# Fitting a nanobody to tRNA-specific adenosine deaminase

Nonpolar side chains favor burial, while charged ones resist it unless they find a partner. This site on tRNA-specific adenosine deaminase has both: a helix mixing acidic and aliphatic residues lies beside a valine-bearing strand. How should a nanobody cover one kind while satisfying the other?

All structures and binding effects here come from computational prediction, not from laboratory tests.

Target sequence: MNNEKIKESGLKEIAKIGLENEKISRWRTRLLDYKFNDAYPDDKYVWLTNVLALKGVNSGNFGVGCILVDVYGNVVVQGHNEVFHPYFRSDRHAEMVVMDEFEDIQLDISKIQFTLYTSLESCPMCFVRLITSGVNKVLYASPDMTGGMVREKKNLPQFWLDLYEGKVFSQARCSQELINAANEIFHLNVDELIKKIKNIHAMKKRS

Starting nanobody: QVQLQESGGGLVQAGGSLRLSCAASGNIYSNRVRGWYRQAPGKEREFVAAINSNEYTKYADSVKGRFTISRDNAKNTVYLQMNSLKPEDTAVYYCASKSRRYWGQGTQVTVSS

Predicted starting complex, target first:
């Protein structure tokens, strides 16, 4: 239904990704050439989160992309991880970036149903943020076996499980190719960035 | 750190049009969400319109269908096209950035009957 609009948005973002880095350039080409599989209702949205994730990697941030979609299928907000650039913010995960911008523009408290798509399973911080925000549906592409909270939500205190009631946080219905792409894009630079975080923590341990 | 400058206000007869501009300078990361607010004499400042980085727009009910917010990212400028103006639209119009942390000095719009 909105395939042409989503494709146009993603091509605009792909155009902003440089060609200097071989690994990024290879993924840029694969995403550019990807053809939506309409057998999967979430395919085009996950594809767009993968484009944004690659843009995050290109900017020196974690490779996680996120969009918020309204009931008509329109992308209302899009973003990616910004923990390291333009400056360090430990809280600027992709979901936080998107929800901050959404909440900045949304003035009335009446509920409108939205779906958040993220390329990587939300961490504990983002999971709780999304519960408190009132977003009804959260769909991730790649599970995060080390830091993901969606599949581990039963381990949260009961208060949060009660607040979760009636929401749907689960894996998106998209091609396996897009799930694999989400995982691989995240891993392009994750080890380097974890080292940066550990260095920041070690420098703060002064006596 | 962010400076916002409004322009385009003035006196106009009811039914007329004006276009307000808001140029921003400084830290562009503070400019993801831009908005217009207005304050009539003796009243509180009220929301008029907002636009985000993806050009999603939100309008106050009182201006829907008459006002259009837009942005030109190359000029770092946000516009408010105001059509079918009414005396009730008379106010100082302020542009704002990032959760209303940064404000311009305002531009007067006066709509005569």
């Amino acid at each position: 239904m909105n395939n042409e609009k989503i494709k146009e948005s993603g091509l605009k973002e792909i155009a902003k990704i440089g060609l200097e880095n071989e690994k990024i350039s290879r993924w840029r080409t694969r995403l550019l050439d990807y053809k939506f599989n309409d057998a999967y209702p979430d395919d085009k949205y996950v594809w767009l989160t993968n484009v944004l994730a690659l843009k995050g990697v290109n900017s020196g941030n974690f490779g996680v992309g996120c969009i918020l979609v309204d009931v008509y299928g329109n992308v209302v907000v899009q973003g990616h991880n910004e923990v390291f650039h333009p400056y360090f913010r430990s809280d600027r995960h992709a979901e936080m970036v998107v929800m901050d911008e959404f909440e900045d523009i949304q003035l009335d408290i009446s509920k409108i149903q939205f779906t958040l798509y993220t390329s990587l399973e939300s961490c504990p911080m983002c999971f709780v943020r999304l519960i408190t925000s009132g977003v009804n549906k959260v769909l991730y592409a790649s599970p995060d076996m080390t830091g993901g909270m969606v599949r581990e939500k039963k381990n949260l205190p009961q208060f949060w499980l009660d607040l979760y009631e009636g929401k749907v946080f689960s894996q998106a219905r998209c091609s396996q190719e897009l799930i694999n792409a989400a995982n691989e894009i995240f891993h392009l630079n994750v080890d380097e960035l974890i080292k940066k975080i550990k260095n920041i923590h070690a420098m703060k341990k002064r006596s | 750190q962010v400076q916002l400058q409004e322009s385009g206000g003035g006196l106009v007869q009811a039914g007329g049009s004006l276009r307000l501009s808001c140029a921003a300078s400084g830290n562009i990361y503070s400019n993801r969400v831009r908005g217009w607010y207005r304050q009539a004499p003796g009243k509180e400042r009220e929301f008029v319109a907002a636009i985000n980085s993806n050009e999603y727009t939100k309008y106050a009910d009182s201006v829907k269908g008459r006002f259009t917010i837009s942005r030109d990212n190359a000029k770092n400028t946000v516009y408010l096209q105001m059509n079918s103006l009414k005396p009730e639209d008379t106010a100082v119009y302020y542009c704002a950035s990032k959760s209303r942390r940064y404000w311009g000095q305002g531009t007067q719009v006066t709509v005569s009957s």

Numbering is sequential along each chain, not by antibody convention. Substitutions are always in the binder, and each mutant is compared with the parent sequence, the best design up to that point.

## K58R+R100E

Q: Binder K58, in CDR2, grazes target I105, Q106 and D108, while R100, in CDR3, has no stable contact. Is K58R+R100E predicted to impair binding?

A: No, predicted binding improves, and both substitutions are kept. R58 hydrogen-bonds to the backbone of target I105 and Q106 and lies against Q106 and L107; binder Y29 also reaches target E82. Arginine's broad, donor-rich tip plausibly suits this backbone, although E100, still without a partner, could contribute through charge.

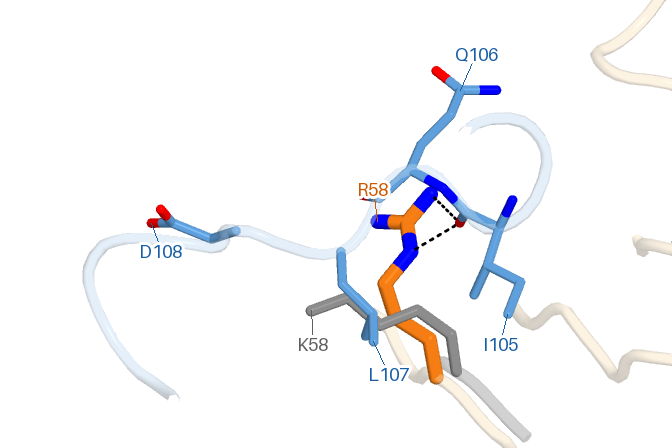
K58R beside target I105, Q106, L107 and D108, with the old side chain gray, the new one orange and target residues blue. Only one of the repeated predictions is pictured each time, with dashes for its possible hydrogen bonds; some don't hold up in repeat predictions, and the text doesn't count them.

## Y29S+V33A

Q: In CDR1, Y29 rests against target E82 and P86, and V33 against target E101, D104 and I105. Does Y29S+V33A leave predicted binding unchanged?

A: No, it falls sharply, and the parent sequence stays. The mutant cannot be placed reliably on the target. Both side chains shrink, so lost packing is a likely cause, at either position or both.

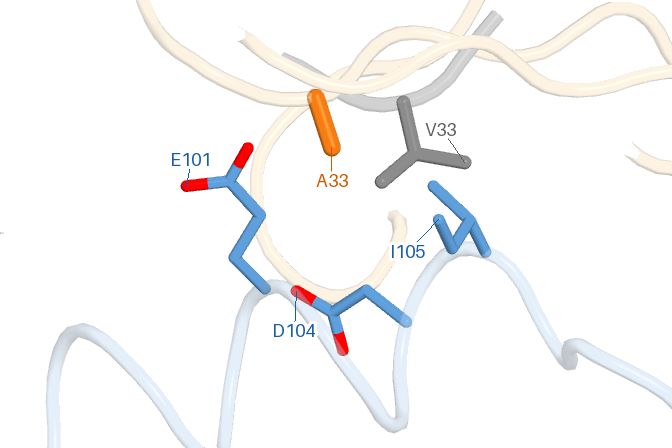
V33A with target E101, D104 and I105.

## Y29F+N52R+N54H

Q: Binder Y29 touches target E82 and P86. In CDR2, N52 hydrogen-bonds to target E101 and the V76 backbone, and N54 to the V75 backbone. Is Y29F+N52R+N54H predicted to bind more tightly or more loosely than the parent sequence?

A: Far more loosely, and it is set aside. No dependable complex emerges. Arginine may be too long for the space N52 fills between strand and helix, but the other substitutions could share the blame.

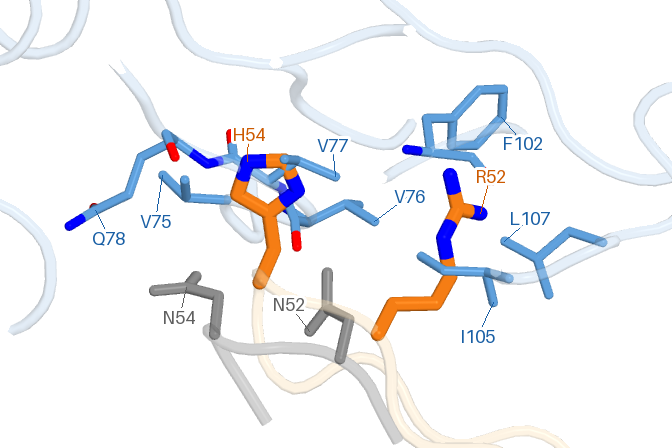
N52R and N54H laid onto the earlier design's pose, near target V75 to Q78, F102, I105 and L107.

## V33N

Q: Binder V33 sits against target E101, D104 and I105. True or false: V33N changes predicted binding very little.

A: False; it deteriorates greatly, so valine stays. The binder's position becomes uncertain after this substitution alone. Despite the nearby acids, the spot probably needs a nonpolar group to cover target I105 and the acids' carbon stems.

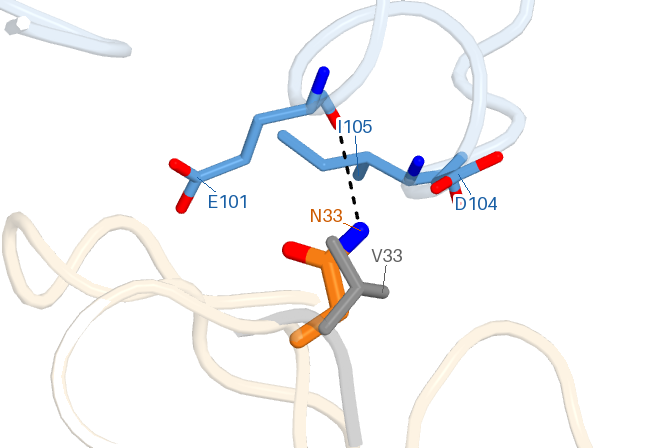
V33N with target E101, D104 and I105.

## S53D+R58K+S99W

Q: Binder S53 hydrogen-bonds to target E101, R58 to the I105 and Q106 backbone, and S99 to D104. Is S53D+R58K+S99W expected to impair binding?

A: Yes, severely, and none is kept. The prediction yields no trustworthy arrangement. Aspartate could repel target E101, lysine offers fewer donors, and tryptophan may crowd the helix; these effects cannot be separated.

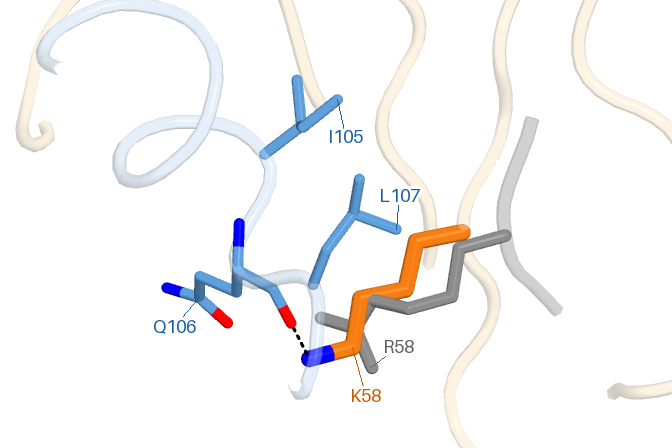
R58K with target I105, Q106 and L107.

## N54E+Y56F

Q: In CDR2, N54 hydrogen-bonds to the target's V75 backbone and touches Q78, while Y56 covers target V76 and L107. Does N54E+Y56F leave computed binding unchanged?

A: No, it goes down, and the parent sequence stands. E54 lies along target V76 to Q78 and hydrogen-bonds to Q78, while F56 leaves L107 for target N74 to V76. A charge against valines, or the uncovering of L107, may outweigh the new bond.

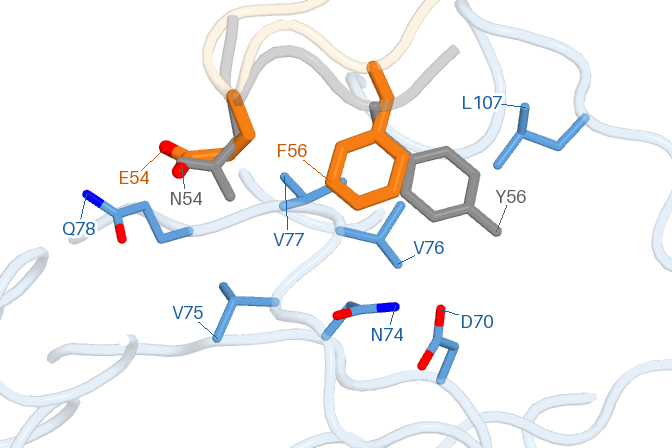
N54E and Y56F near target N74 to Q78 and L107.

## S99G

Q: In CDR3, S99 hydrogen-bonds to target D104. Relative to the parent sequence, is S99G a tighter or a looser binder in the prediction?

A: Tighter, and it is carried forward. G99 only brushes target D104 and Q106, and binder R58 loses its bond to the Q106 backbone. These contacts do not explain the gain; perhaps glycine lets the loop settle more comfortably.

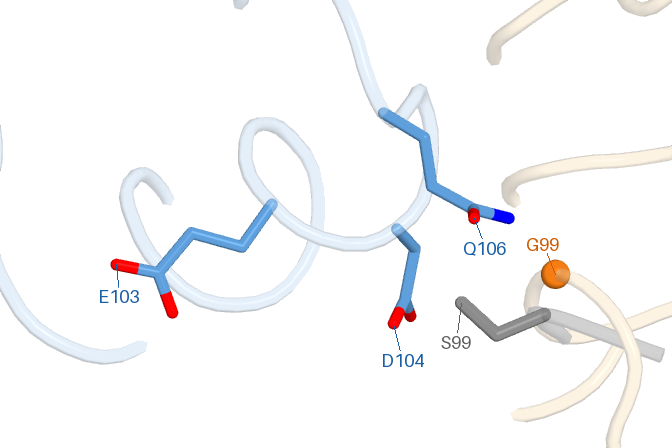
S99G with target E103, D104 and Q106.

## N31R

Q: N31, in CDR1, has no lasting contact with the target. True or false: N31R has little effect on modelled binding.

A: False; it deteriorates markedly, and N31 stays. R31 forms a salt bridge with target E101, touches V97 and hydrogen-bonds to the Q78 backbone. However, binder R32 loses both its salt bridge to target E82 and its contact with E101. In this sequence, the new arginine seems to displace a more useful neighbor.

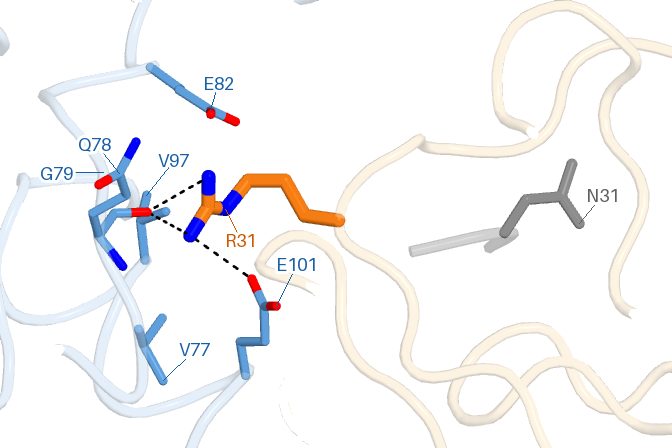
N31R, with the old binder laid onto the new pose, near target V77, Q78, E82, V97 and E101.

## K98G

Q: K98, in CDR3, only skims target D104. Does K98G impair predicted binding?

A: No, it improves it, and G98 joins the parent sequence. Contact with target D104 remains marginal, so the interface offers no clear explanation. Loop flexibility may help, as may removing a charge that lay near target R89 in the starting design.

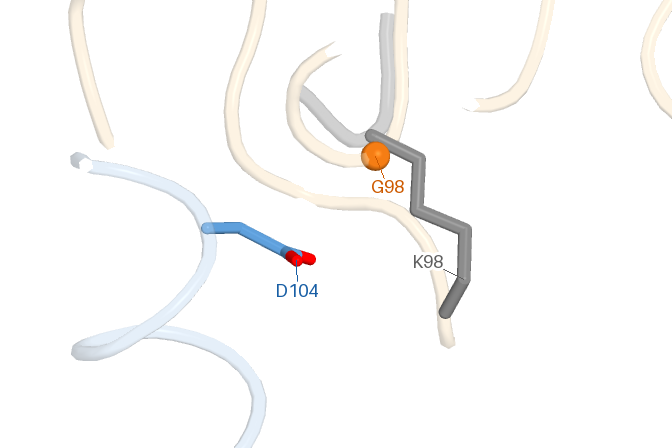
K98G with target D104.

## Y29T+N52D+R101G

Q: Binder Y29 touches target P86, N52 hydrogen-bonds to target E101 and the V76 backbone, and R101, in CDR3, forms a salt bridge with target D104. Does Y29T+N52D+R101G leave expected binding unchanged?

A: No, it drops steeply, and the mutant is discarded. No convincing complex is found. D52 would replace a donor with a negative charge beside target E101, although losing the ring or the salt bridge could also matter.

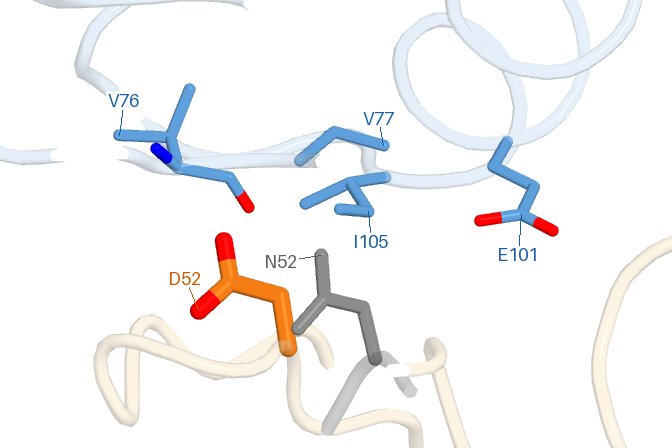
N52D with target V76, V77, E101 and I105.

## N31R with G98 present

Q: Binder N31 still has no regular partner on the target. Is N31R predicted to bind more tightly or more loosely than this parent sequence?

A: More loosely, so it is not kept. This time R31 makes no stable contact, while binder Y29 gains one with target R92. Neither accounts for the decline, though extra positive charge beside binder R32 might unsettle CDR1.

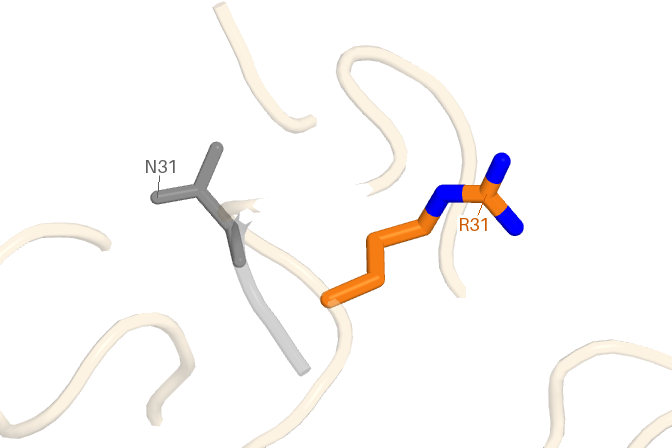
N31R, with no target residue close enough to be drawn.

## R34I+N54I

Q: R34, in CDR1, makes no consistent contact, while N54 hydrogen-bonds to the target's V75 backbone and touches Q78. True or false: R34I+N54I hardly changes predicted binding.

A: False; it improves, and both are retained. I54 lies along target V75 to Q78, while I34 stays off the interface. Binder I28, Y29 and Y56 gain contacts with target P86, R92 and I105 respectively, and binder N27 loses a hydrogen bond to target Y87. Isoleucine plausibly suits the valines better than the polar residues tried here, but R34I may also contribute.

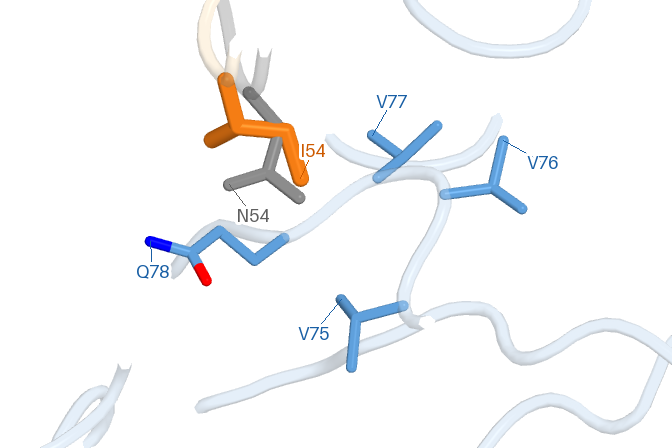
N54I with target V75, V76, V77 and Q78.

## Y56D

Q: Binder Y56 spans target V76, I105 and L107. Is Y56D computed to impair binding?

A: Yes, heavily, and tyrosine remains. D56 reaches only target V76. Binder N52 also loses contact with target I105, and binder Y29 with target P86 and Y87. A short, charged side chain probably cannot cover this hydrophobic patch, and the disturbance extends to CDR1.

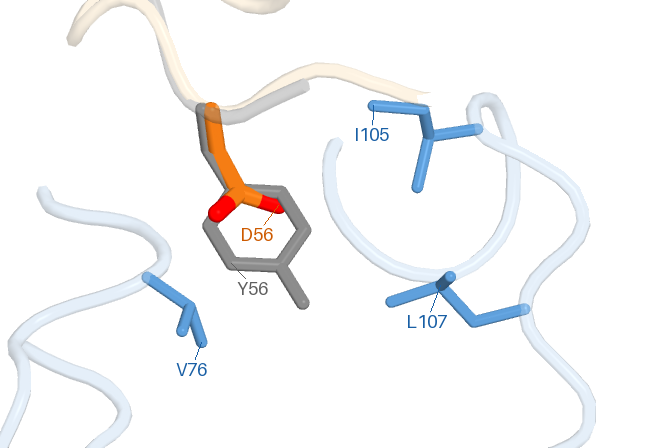
Y56D with target V76, I105 and L107.

## R32H+V33K

Q: Binder R32 forms a salt bridge with target E82, touches E101 and lies near the like-charged R92. Binder V33 meets target E101, D104 and I105. Does R32H+V33K leave modelled binding unchanged?

A: No, it declines drastically, and both are dropped. The binder has no well-defined placement. Mostly neutral histidine is unlikely to preserve the salt bridge, and lysine, like asparagine before it, may be too polar for valine's spot.

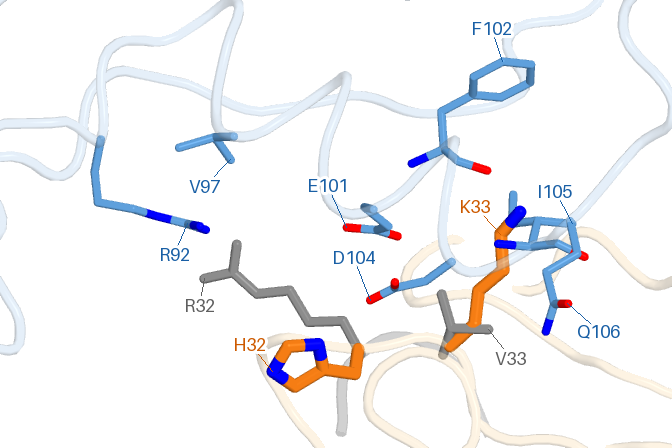
V33K and R32H laid onto the earlier design's pose, near target R92, V97, E101, D104 and I105.

## I28D+S30D+N31R

Q: In CDR1, I28 touches target P86, while S30 and N31 have no stable contacts. Relative to the parent sequence, is I28D+S30D+N31R a tighter or a looser predicted binder?

A: Tighter, and all three are adopted. None of the new residues holds a contact, but their neighbors shift. Binder Y29 leaves target P86 and Y87 to touch V97 and hydrogen-bond to D100, binder N27 regains its bond to target Y87, and binder R32 no longer sits close to target R92. Since N31R alone lowers predicted binding in earlier sequences, the aspartates may offset its charge or reshape the loop.

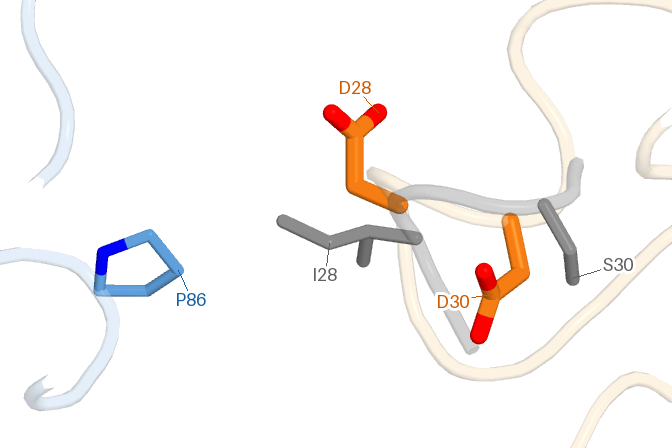
I28D and S30D with target P86.

## R32Y+N52V+Y56I

Q: Binder R32 pairs with target E82, N52 hydrogen-bonds to target E101 and the V76 backbone, and Y56 covers target V76, I105 and L107. True or false: R32Y+N52V+Y56I changes predicted binding very little.

A: False; it deteriorates greatly, and the parent sequence stays. No reliable binding mode appears. The mutant gives up a charge, an amide and a broad ring at contact positions, and any of these losses could be responsible.

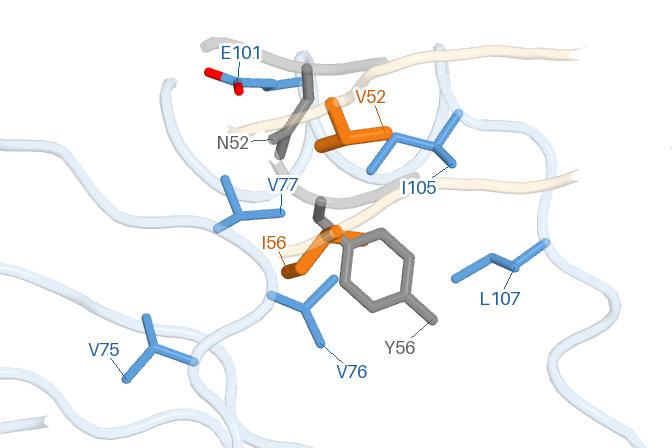
Y56I and N52V laid onto the earlier design's pose, near target V75 to V77, E101, I105 and L107.

## The resulting design

The best design carries I28D+S30D+N31R+R34I+N54I+K58R+K98G+S99G+R100E. It is predicted to bind far better than the start, with a confidently modelled interface.

Final nanobody: QVQLQESGGGLVQAGGSLRLSCAASGNDYDRRVIGWYRQAPGKEREFVAAINSIEYTRYADSVKGRFTISRDNAKNTVYLQMNSLKPEDTAVYYCASGGERYWGQGTQVTVSS

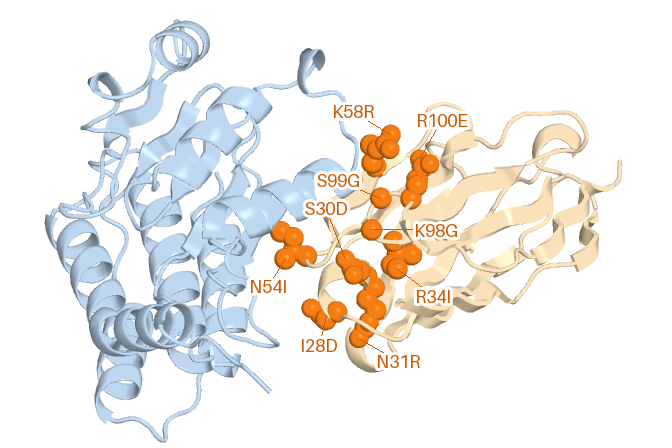
The final complex, with the target pale blue, the binder pale orange and side chains that differ from the start as orange spheres.

## What this target wants from a binder

The predictions favor compact nonpolar V33 against the target's helix and aromatic Y56 across target V76, I105 and L107; single substitutions support both. Aliphatic I54 along the strand and R58 at the target's I105 backbone also appear favorable, though each arrives alongside another substitution.

The preferred designs give the acids partners: binder N52 and S53 hydrogen-bond to target E101, binder R32 pairs with target E82, and binder R101 with target D104. At the end, binder Y29, N27 and framework Y37 also hydrogen-bond to target D100, Y87 and Q106 respectively. None of these is tested in isolation. In CDR3, the predictions favor glycine at 98 and 99.

They argue against polar side chains at binder position 33, aspartate at 56 and N31R on its own. Every mutant that replaces binder Y29, R32 or N52 also fares badly, though always with other substitutions present. A new hydrogen bond or salt bridge is no guarantee of better predicted binding, especially when it costs an existing contact.